# Editing a minibinder against a DUF2846 protein

The target is a DUF2846 domain-containing protein from Cytophagales.

Target sequence: MKNKPIRKLFLIVIIFSLFSCERRKSLYIYISNESYDQKEVPINVFIDDSLYIEDTIHFSIVSNNFDSYVFKIDNGDHEVKVVTDNLIEIKEIDFPKENYLTILYRYKLLGQEGREFYKNLYGKDHGYDTVLNPKQILIGIEENQDHVMY

Starting binder: MEFIKGKLIYDPESKDYLYVEIYREEKEGGKGKKYTVKVYRLPIDFSYDDIDDYFIMDMENLTEEQLKKAKEIMNNPDLDAKEKLEKLKEVGK

Predicted complex (target, then binder):
């Protein structure tokens, strides 16, 4: 049995290596309301049928403004379900590989200036679409990120 | 202390984030809730592992009414990040 100082240092390094595996990633969820025509949207987010987020998300005219949430969840496959009013969007993630979600709500109607523009262009009030963005939930998934998406 | 949510507010002047976190805890003796609001100034490429390096202030022992004021400031679309920070400083006073 060899009892040299170098062998004791080697054992200490091995112990540190075992402890370094305990650092856990977090699940990051970012939500933005980009709806010009619904300034407040109630949003629920479920992970594996459990409610994790219940909030009202306010419209922001400045892009890259988010309500943010951070969770610890088990490793493996998870179902993420986002529910607003009459909309449901579902994504599956493989955590912790996919640890960064963005949820975007959009809804935009043609405003008064746009209606006047088309009326002047076509000489009538109809024959053009008044829904520029239908109500929709967009879920983006990113891998191995610890910062907000641009 | 229970984390409730964060709010990332992009500041186009400084090209970084005003980041606000809300926490809740029970008052001693079970006499209701109190809140902490933590405020950070984050570079756009920040890591959550390093977030404490960017801490600028907190407001502890907030009542629910004071928290409501903080949320109104954070959610106000007419305020930029600088104005939001200045108004948040006054909530706990």
């Amino acid at each position: 049995m060899k009892n040299k100082p170098i062998r004791k240092l080697f054992l200490i390094v091995i112990i540190f290596s075992l402890f370094s595996c305990e650092r856990r990633k977090s699940l990051y969820i970012y939500i933005s309301n980009e709806s010009y025509d619904q300034k407040e949207v109630p949003i629920n987010v479920f992970i594996d049928d459990s409610l994790y987020i219940e909030d009202t998300i306010h419209f922001s005219i400045v892009s890259n403004n988010f309500d943010s949430y951070v969770f610890k969840i088990d490793n493996g496959d998870h179902e993420v379900k986002v529910v607003t009013d009459n909309l449901i969007e579902i994504k599956e993630i493989d955590f912790p590989k996919e640890n960064y979600l963005t949820i975007l709500y959009r809804y935009k109607l043609l405003g008064q200036e746009g209606r006047e523009f088309y009326k002047n262009l076509y000489g009538k009030d109809h024959g053009y679409d008044t829904v520029l963005n239908p109500k929709q939930i967009l879920i983006g998934i990113e891998e191995n990120q610890d910062h907000v998406m641009y | 202390m229970e984390f409730i949510k964060g709010k990332l507010i992009y500041d186009p002047e400084s090209k970084d984030y005003l980041y606000v976190e809300i926490y809740r805890e029970e008052k001693e003796g079970g006499k209701g809730k109190k809140y902490t609001v933590k405020v950070y100034r984050l570079p756009i490429d920040f890591s959550y592992d390093d977030i404490d390096d960017y801490f600028i202030m907190d407001m502890e022992n907030l009542t629910e009414e004071q928290l409501k004021k903080a949320k109104e400031i954070m959610n106000n679309p007419d305020l930029d990040a600088k104005e939001k920070l200045e108004k948040l400083k006054e909530v706990g006073k």

All structures and outcomes here are computed rather than measured, with each predicted complex judged at its binding interface.

## Design 1: K5Q/I9V/D49E

K5Q/I9V/D49E is predicted to disfavor complex formation, so the starting binder remains the working design. On the binder's first strand, K5 forms salt bridges with target D55 and D67 and lies against Y69, while binder I9 grazes target N65. Binder D49, in the first helix, pairs with target R23. The variant cannot be placed reliably on the target. Losing the lysine's charge is a plausible cause, but the three edits are not separated here.

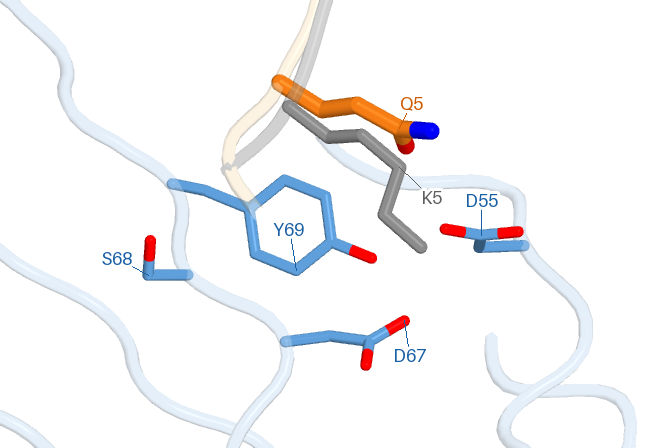
K5Q overlaid on the earlier pose, with the old side chain gray, the new one orange, and target D55, D67, S68 and Y69 blue. Here and below, any dashes link polar atoms that lie close in one sampled model; only those that persist from model to model count as bonds in the text.

## Design 2: D49E

D49E alone probably impairs binding in the model and is dropped. Binder D49 sits between its salt-bridge partner, target R23, and the like charge of target D146. Glutamate keeps the charge but reaches one methylene further, which may upset that balance, although there is no dependable pose to confirm it.

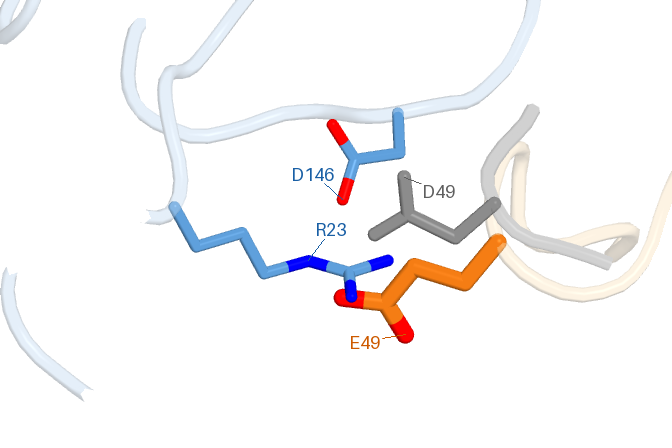
D49E overlaid on the earlier pose, beside target R23 and D146.

## Design 3: S47K

Predicted binding strength for the S47K variant is lower than for the working design, so serine stays. This binder loop residue only brushes target D146. Lysine might seem a natural partner for an aspartate, yet the complex becomes uncertain, and the original contact does not explain why.

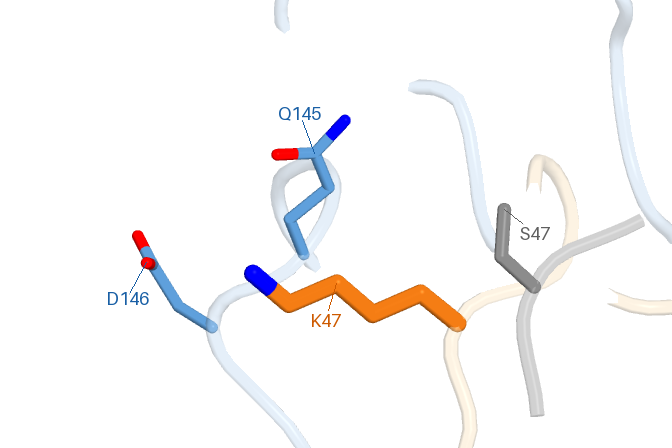
S47K beside target Q145 and D146.

## Design 4: G6S/I9K/Y48F/K71E

G6S/I9K/Y48F/K71E is expected to disfavor complex formation and is set aside. Binder G6 shares a backbone hydrogen bond with target S68. Binder Y48, in the first helix, rests on target Y28, Y30 and V70 and hydrogen-bonds to Y30, whereas K71, in the second helix, has no consistent partner. Serine could crowd the strand pairing, phenylalanine lacks the hydroxyl, and I9K puts a charge near target N65. With no convincing pose, none can be singled out.

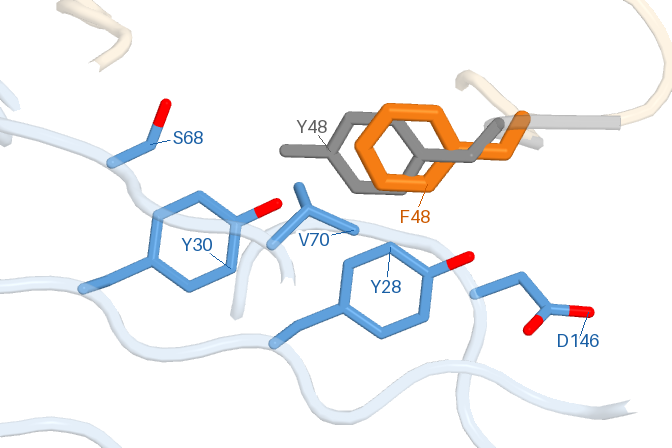
Y48F overlaid on the earlier pose, among target Y28, Y30, S68, V70 and D146.

## Design 5: G6S/I9K/I44E/F55L

G6S/I9K/I44E/F55L is predicted to impair binding and is not kept. In the binder's loops, I44 lies against target Y150, a contact that a carboxylate may suit poorly, and F55 has no lasting target contact. Again the binder's placement is unresolved. The recurrence of G6S and I9K casts suspicion on them without isolating either.

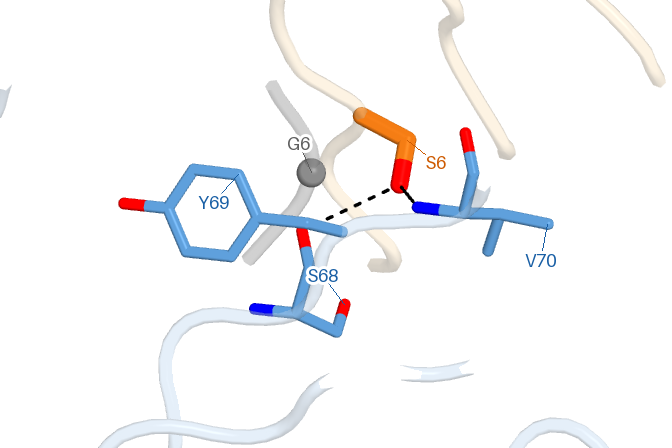
G6S beside target S68, Y69 and V70.

## Design 6: I9K

Computed binding strength for the I9K variant is lower than for the working design, which stands. Binder I9 makes only glancing contact with target N65, yet lysine alone is enough to leave the pose in doubt. Perhaps a hydrophobic side chain helps support this strand. The edit could account for part of the previous two losses.

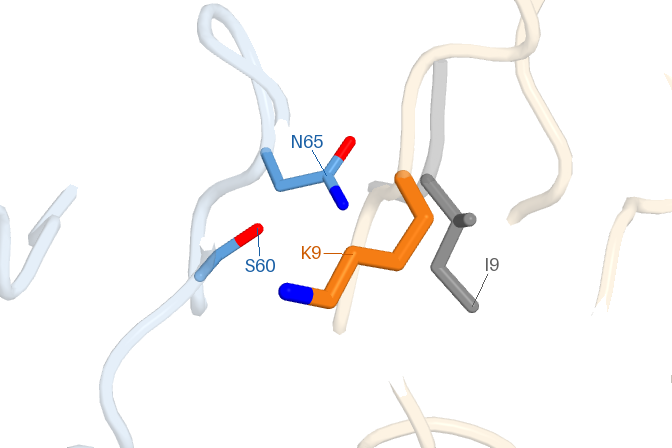
I9K overlaid on the earlier pose, near target S60 and N65.

## Design 7: K7A

K7A likely disfavors complex formation in the model, and lysine is retained. Alanine cannot make the salt bridge from binder K7, on the first strand, to target D67, and no reliable complex emerges. That charge pair may help hold the strand in register.

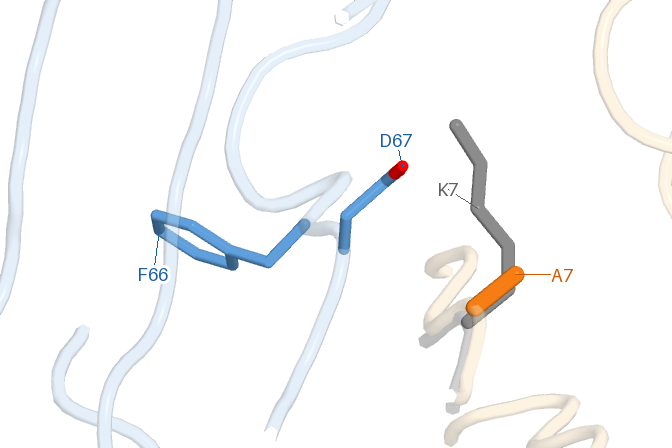
K7A overlaid on the earlier pose, beside target F66 and D67.

## Design 8: F3M/D45G/F46I/S47K

F3M/D45G/F46I/S47K is predicted to improve binding greatly and becomes the working design. The pose shifts, and the binder loop engages the target's C-terminal tail through its main chain. Where binder D45 skimmed target H147, G45 makes a backbone hydrogen bond with Y150. Where binder F46 lay on target V148, I46 packs against M149 and pairs with its backbone. Binder K47 rests against target D146, while F3M trades packing on target Y69 for faint contact with S68 and V70.

Elsewhere, binder Y17 and Y19 gain packing on target Y150 and M149, respectively, and binder L8 moves from target V148 to F66. Binder Y48 loses its hydrogen bond to target Y30. Glycine's flexibility and a smaller residue at 46 plausibly allow the new backbone pairing, but no single edit can be credited.

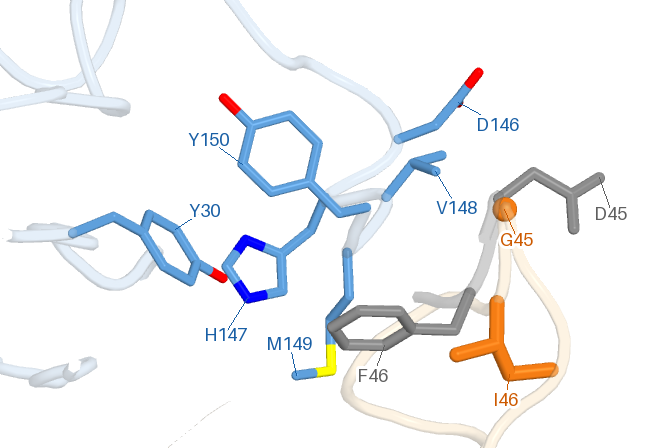
F46I and D45G with target Y30 and the segment from D146 to Y150.

## Design 9: I9L/I44V/A81P

Modelled binding strength for the I9L/I44V/A81P variant is higher than for the working design, and all three edits carry forward. Binder L9 now packs against target N65, while the shorter V44 nearly loses contact with target Y150. Position 81, in the binder's third helix, has no steady target contact before or after. Binder L8 also loses packing on target Y30 and F66, so the contacts do not clearly explain the gain.

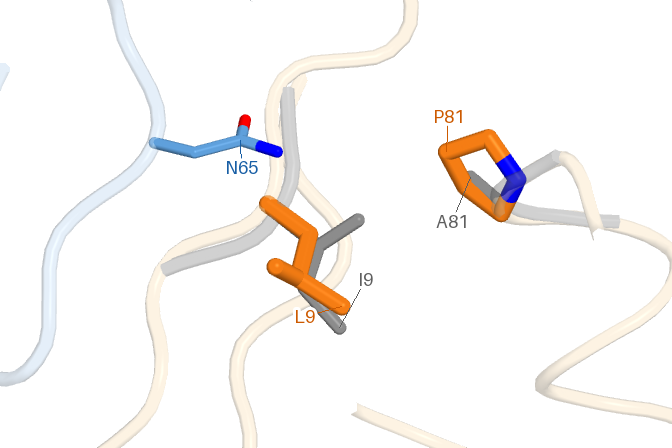
I9L and A81P, with target N65.

## Design 10: K7E

K7E is predicted to disfavor complex formation strongly and is rejected. The binder's salt bridge to target D67 gives way to two carboxylates close together. Taken with K7A, this suggests that the position needs a positive charge: alanine removes the attraction, and glutamate adds repulsion.

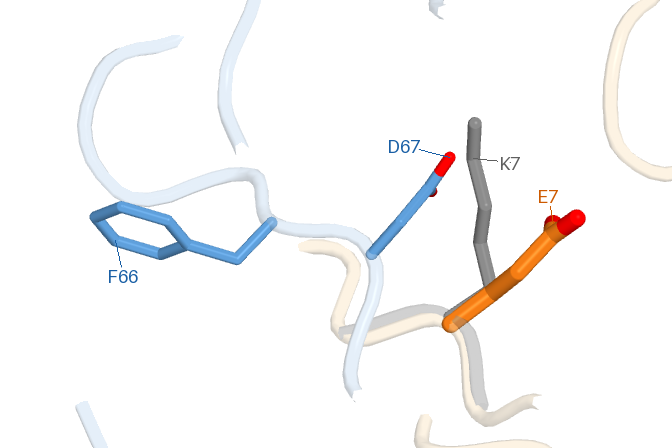
K7E beside target F66 and D67.

## Design 11: G6H

G6H is expected to impair binding severely, so glycine stays. Binder G6 pairs with the backbone of target S68, and the histidine variant has no trustworthy pose. There is probably little room for a side chain where the strands meet, which would also fit the losses in the designs containing G6S.

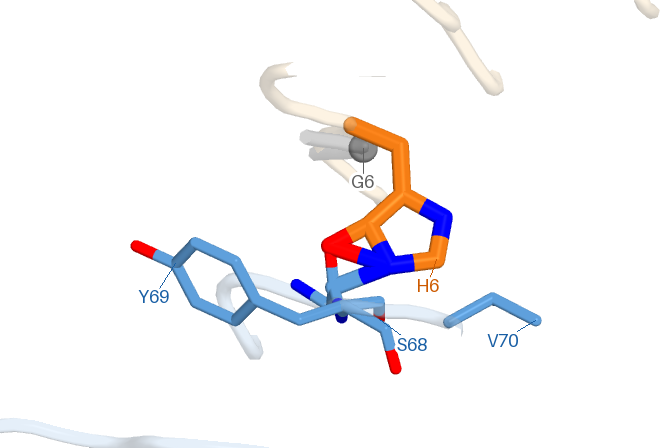
G6H beside target S68, Y69 and V70.

## Design 12: K7R/Y17I/Y48R

Predicted binding strength for the K7R/Y17I/Y48R variant is far lower than for the working design, and it is discarded. Binder R7 preserves the salt bridge to target D67. On the binder's second strand, I17 keeps tyrosine's contact with target Y150 but loses N64. Binder R48 still lies against target Y28 and M149 but gives up both packing and a backbone hydrogen bond with H147. Binder Y10 also lets go of target N64 and N65.

New contacts from binder L8, Y19 and K47 to target F66, S68 and D146, respectively, do not compensate. Since the charge pair survives, the two lost tyrosines are the likelier cause, though neither is tested alone.

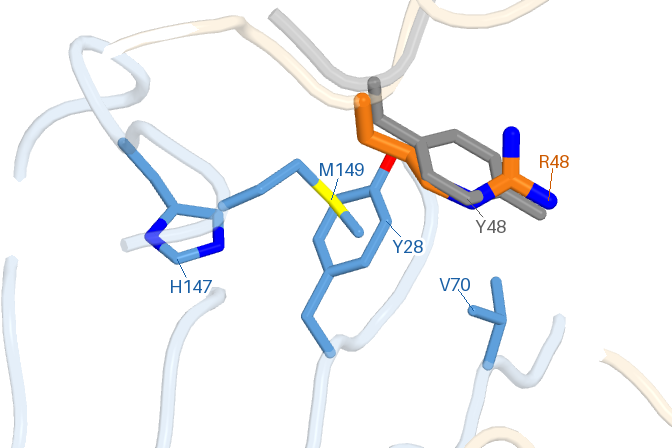
Y48R among target Y28, V70, H147 and M149.

## Design 13: M3F/G6S/Y19L/I46F

M3F/G6S/Y19L/I46F is computed to disfavor complex formation heavily, leaving the working design unchanged. Before the edits, binder M3 rests on target V70, and binder Y19 and I46 both meet target M149. Afterwards the pose is uncertain. A ring at 46 might obstruct backbone pairing with M149, but the shorter residue at 19, serine at 6 or phenylalanine at 3 could also contribute.

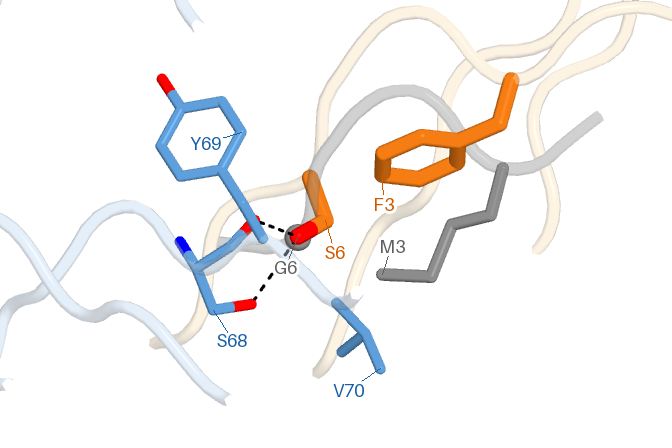
G6S and M3F beside target S68, Y69 and V70.

## Design 14: Y17W/I46V/N75V

Y17W/I46V/N75V is predicted to impair binding sharply and is dropped. Binder Y17 spans target N64 and Y150, where tryptophan may be too bulky, and valine at 46 offers target M149 less surface. In the binder's second helix, valine cannot reproduce the polar side chain of N75, which hydrogen-bonds to target H58. Without a credible pose, these remain possibilities.

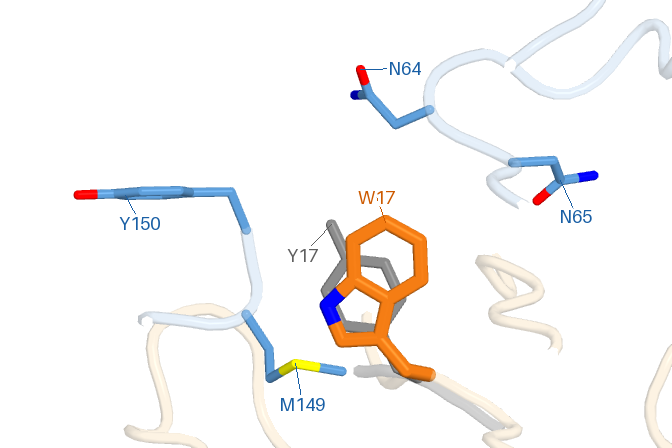
Y17W among target N64, N65, M149 and Y150.

## Design 15: K47S

Computed binding strength for the K47S variant is higher than for the working design, which it replaces. Binder K47 simply leaned on target D146, whereas serine hydrogen-bonds to its backbone, and neighboring binder Y48 gains packing on target V70. A small hydroxyl side chain seems to fit this loop better. Serine is now favored in two backgrounds, suggesting that design 8 improved despite its S47K.

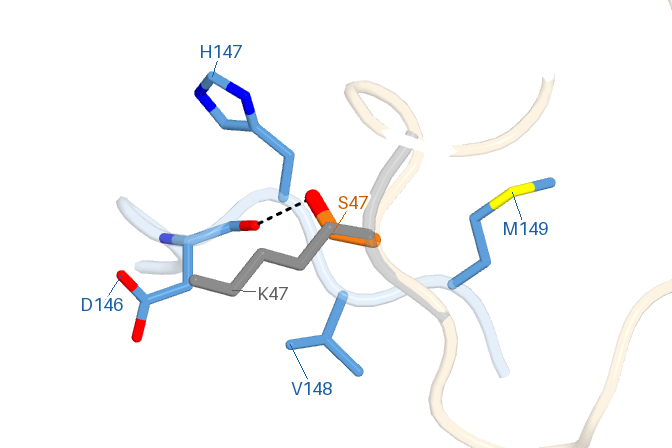
K47S beside target D146, H147, V148 and M149.

## Design 16: L9K/K15G/K33S/I46F

L9K/K15G/K33S/I46F is expected to disfavor complex formation strongly and is not adopted. In the working design, L9 only grazes target N65 and I46 pairs with the backbone of target M149. Binder K15 and K33, on the second and third strands, make no persistent target contact. The variant has no well-defined placement. Lysine at 9 was already unfavorable alone, and I46F appeared in another large loss, so both are suspects.

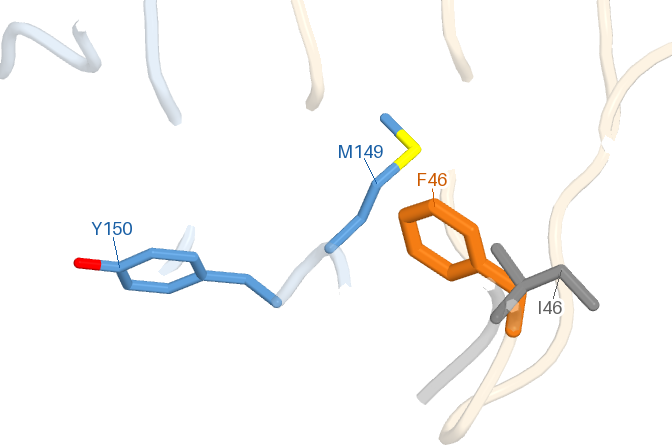
I46F overlaid on the earlier pose, beside target M149 and Y150.

## The final design: F3M/I9L/I44V/D45G/F46I/A81P

Design 15 is the best overall, with a confidently modelled interface and far better predicted binding than the starting binder.

Final sequence: MEMIKGKLLYDPESKDYLYVEIYREEKEGGKGKKYTVKVYRLPVGISYDDIDDYFIMDMENLTEEQLKKAKEIMNNPDLDPKEKLEKLKEVGK

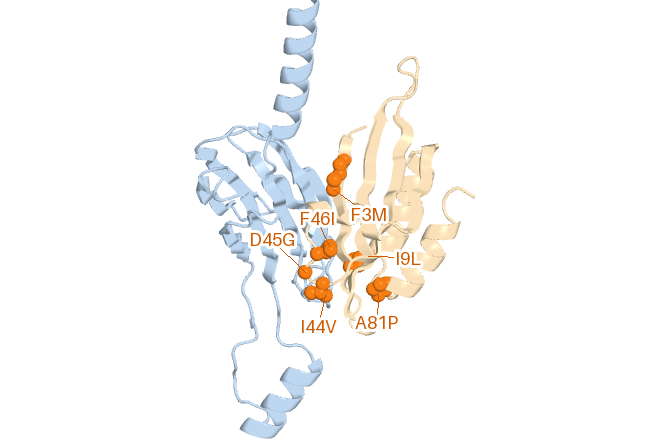
The final complex, with the target pale blue, the binder pale orange, and side chains that differ from the start as orange spheres.

## What this target wants from a binder

The predictions favor backbone pairing at two sites. At the first, binder G6 and L8 pair with S68 and F66 on a target strand, flanked by positive side chains: binder K5 meets target D55 and D67, and binder K7 meets D67. Glycine is preferred at 6, and an aliphatic residue at 9.

At the second, binder G45, I46 and Y48 pair with Y150, M149 and H147 in the target's tail, and serine at binder 47 bonds to the backbone of target D146. Around these sites, the favored design keeps tyrosines for packing: Y10 on target V62 and N64, Y17 on N64 and Y150, Y19 on M149, and Y48 on Y28, V70 and M149. Binder D49 and N75 add hydrogen bonds to target H147 and H58, respectively.

Single edits argue against a bulky residue at binder position 6, loss or reversal of the charge at 7, lysine at 9 or 47, and, in the starting pose, glutamate at 49. The predictions also disfavor restoring phenylalanine at 46 or replacing Y17, Y19 or Y48, though that evidence comes only from combined edits.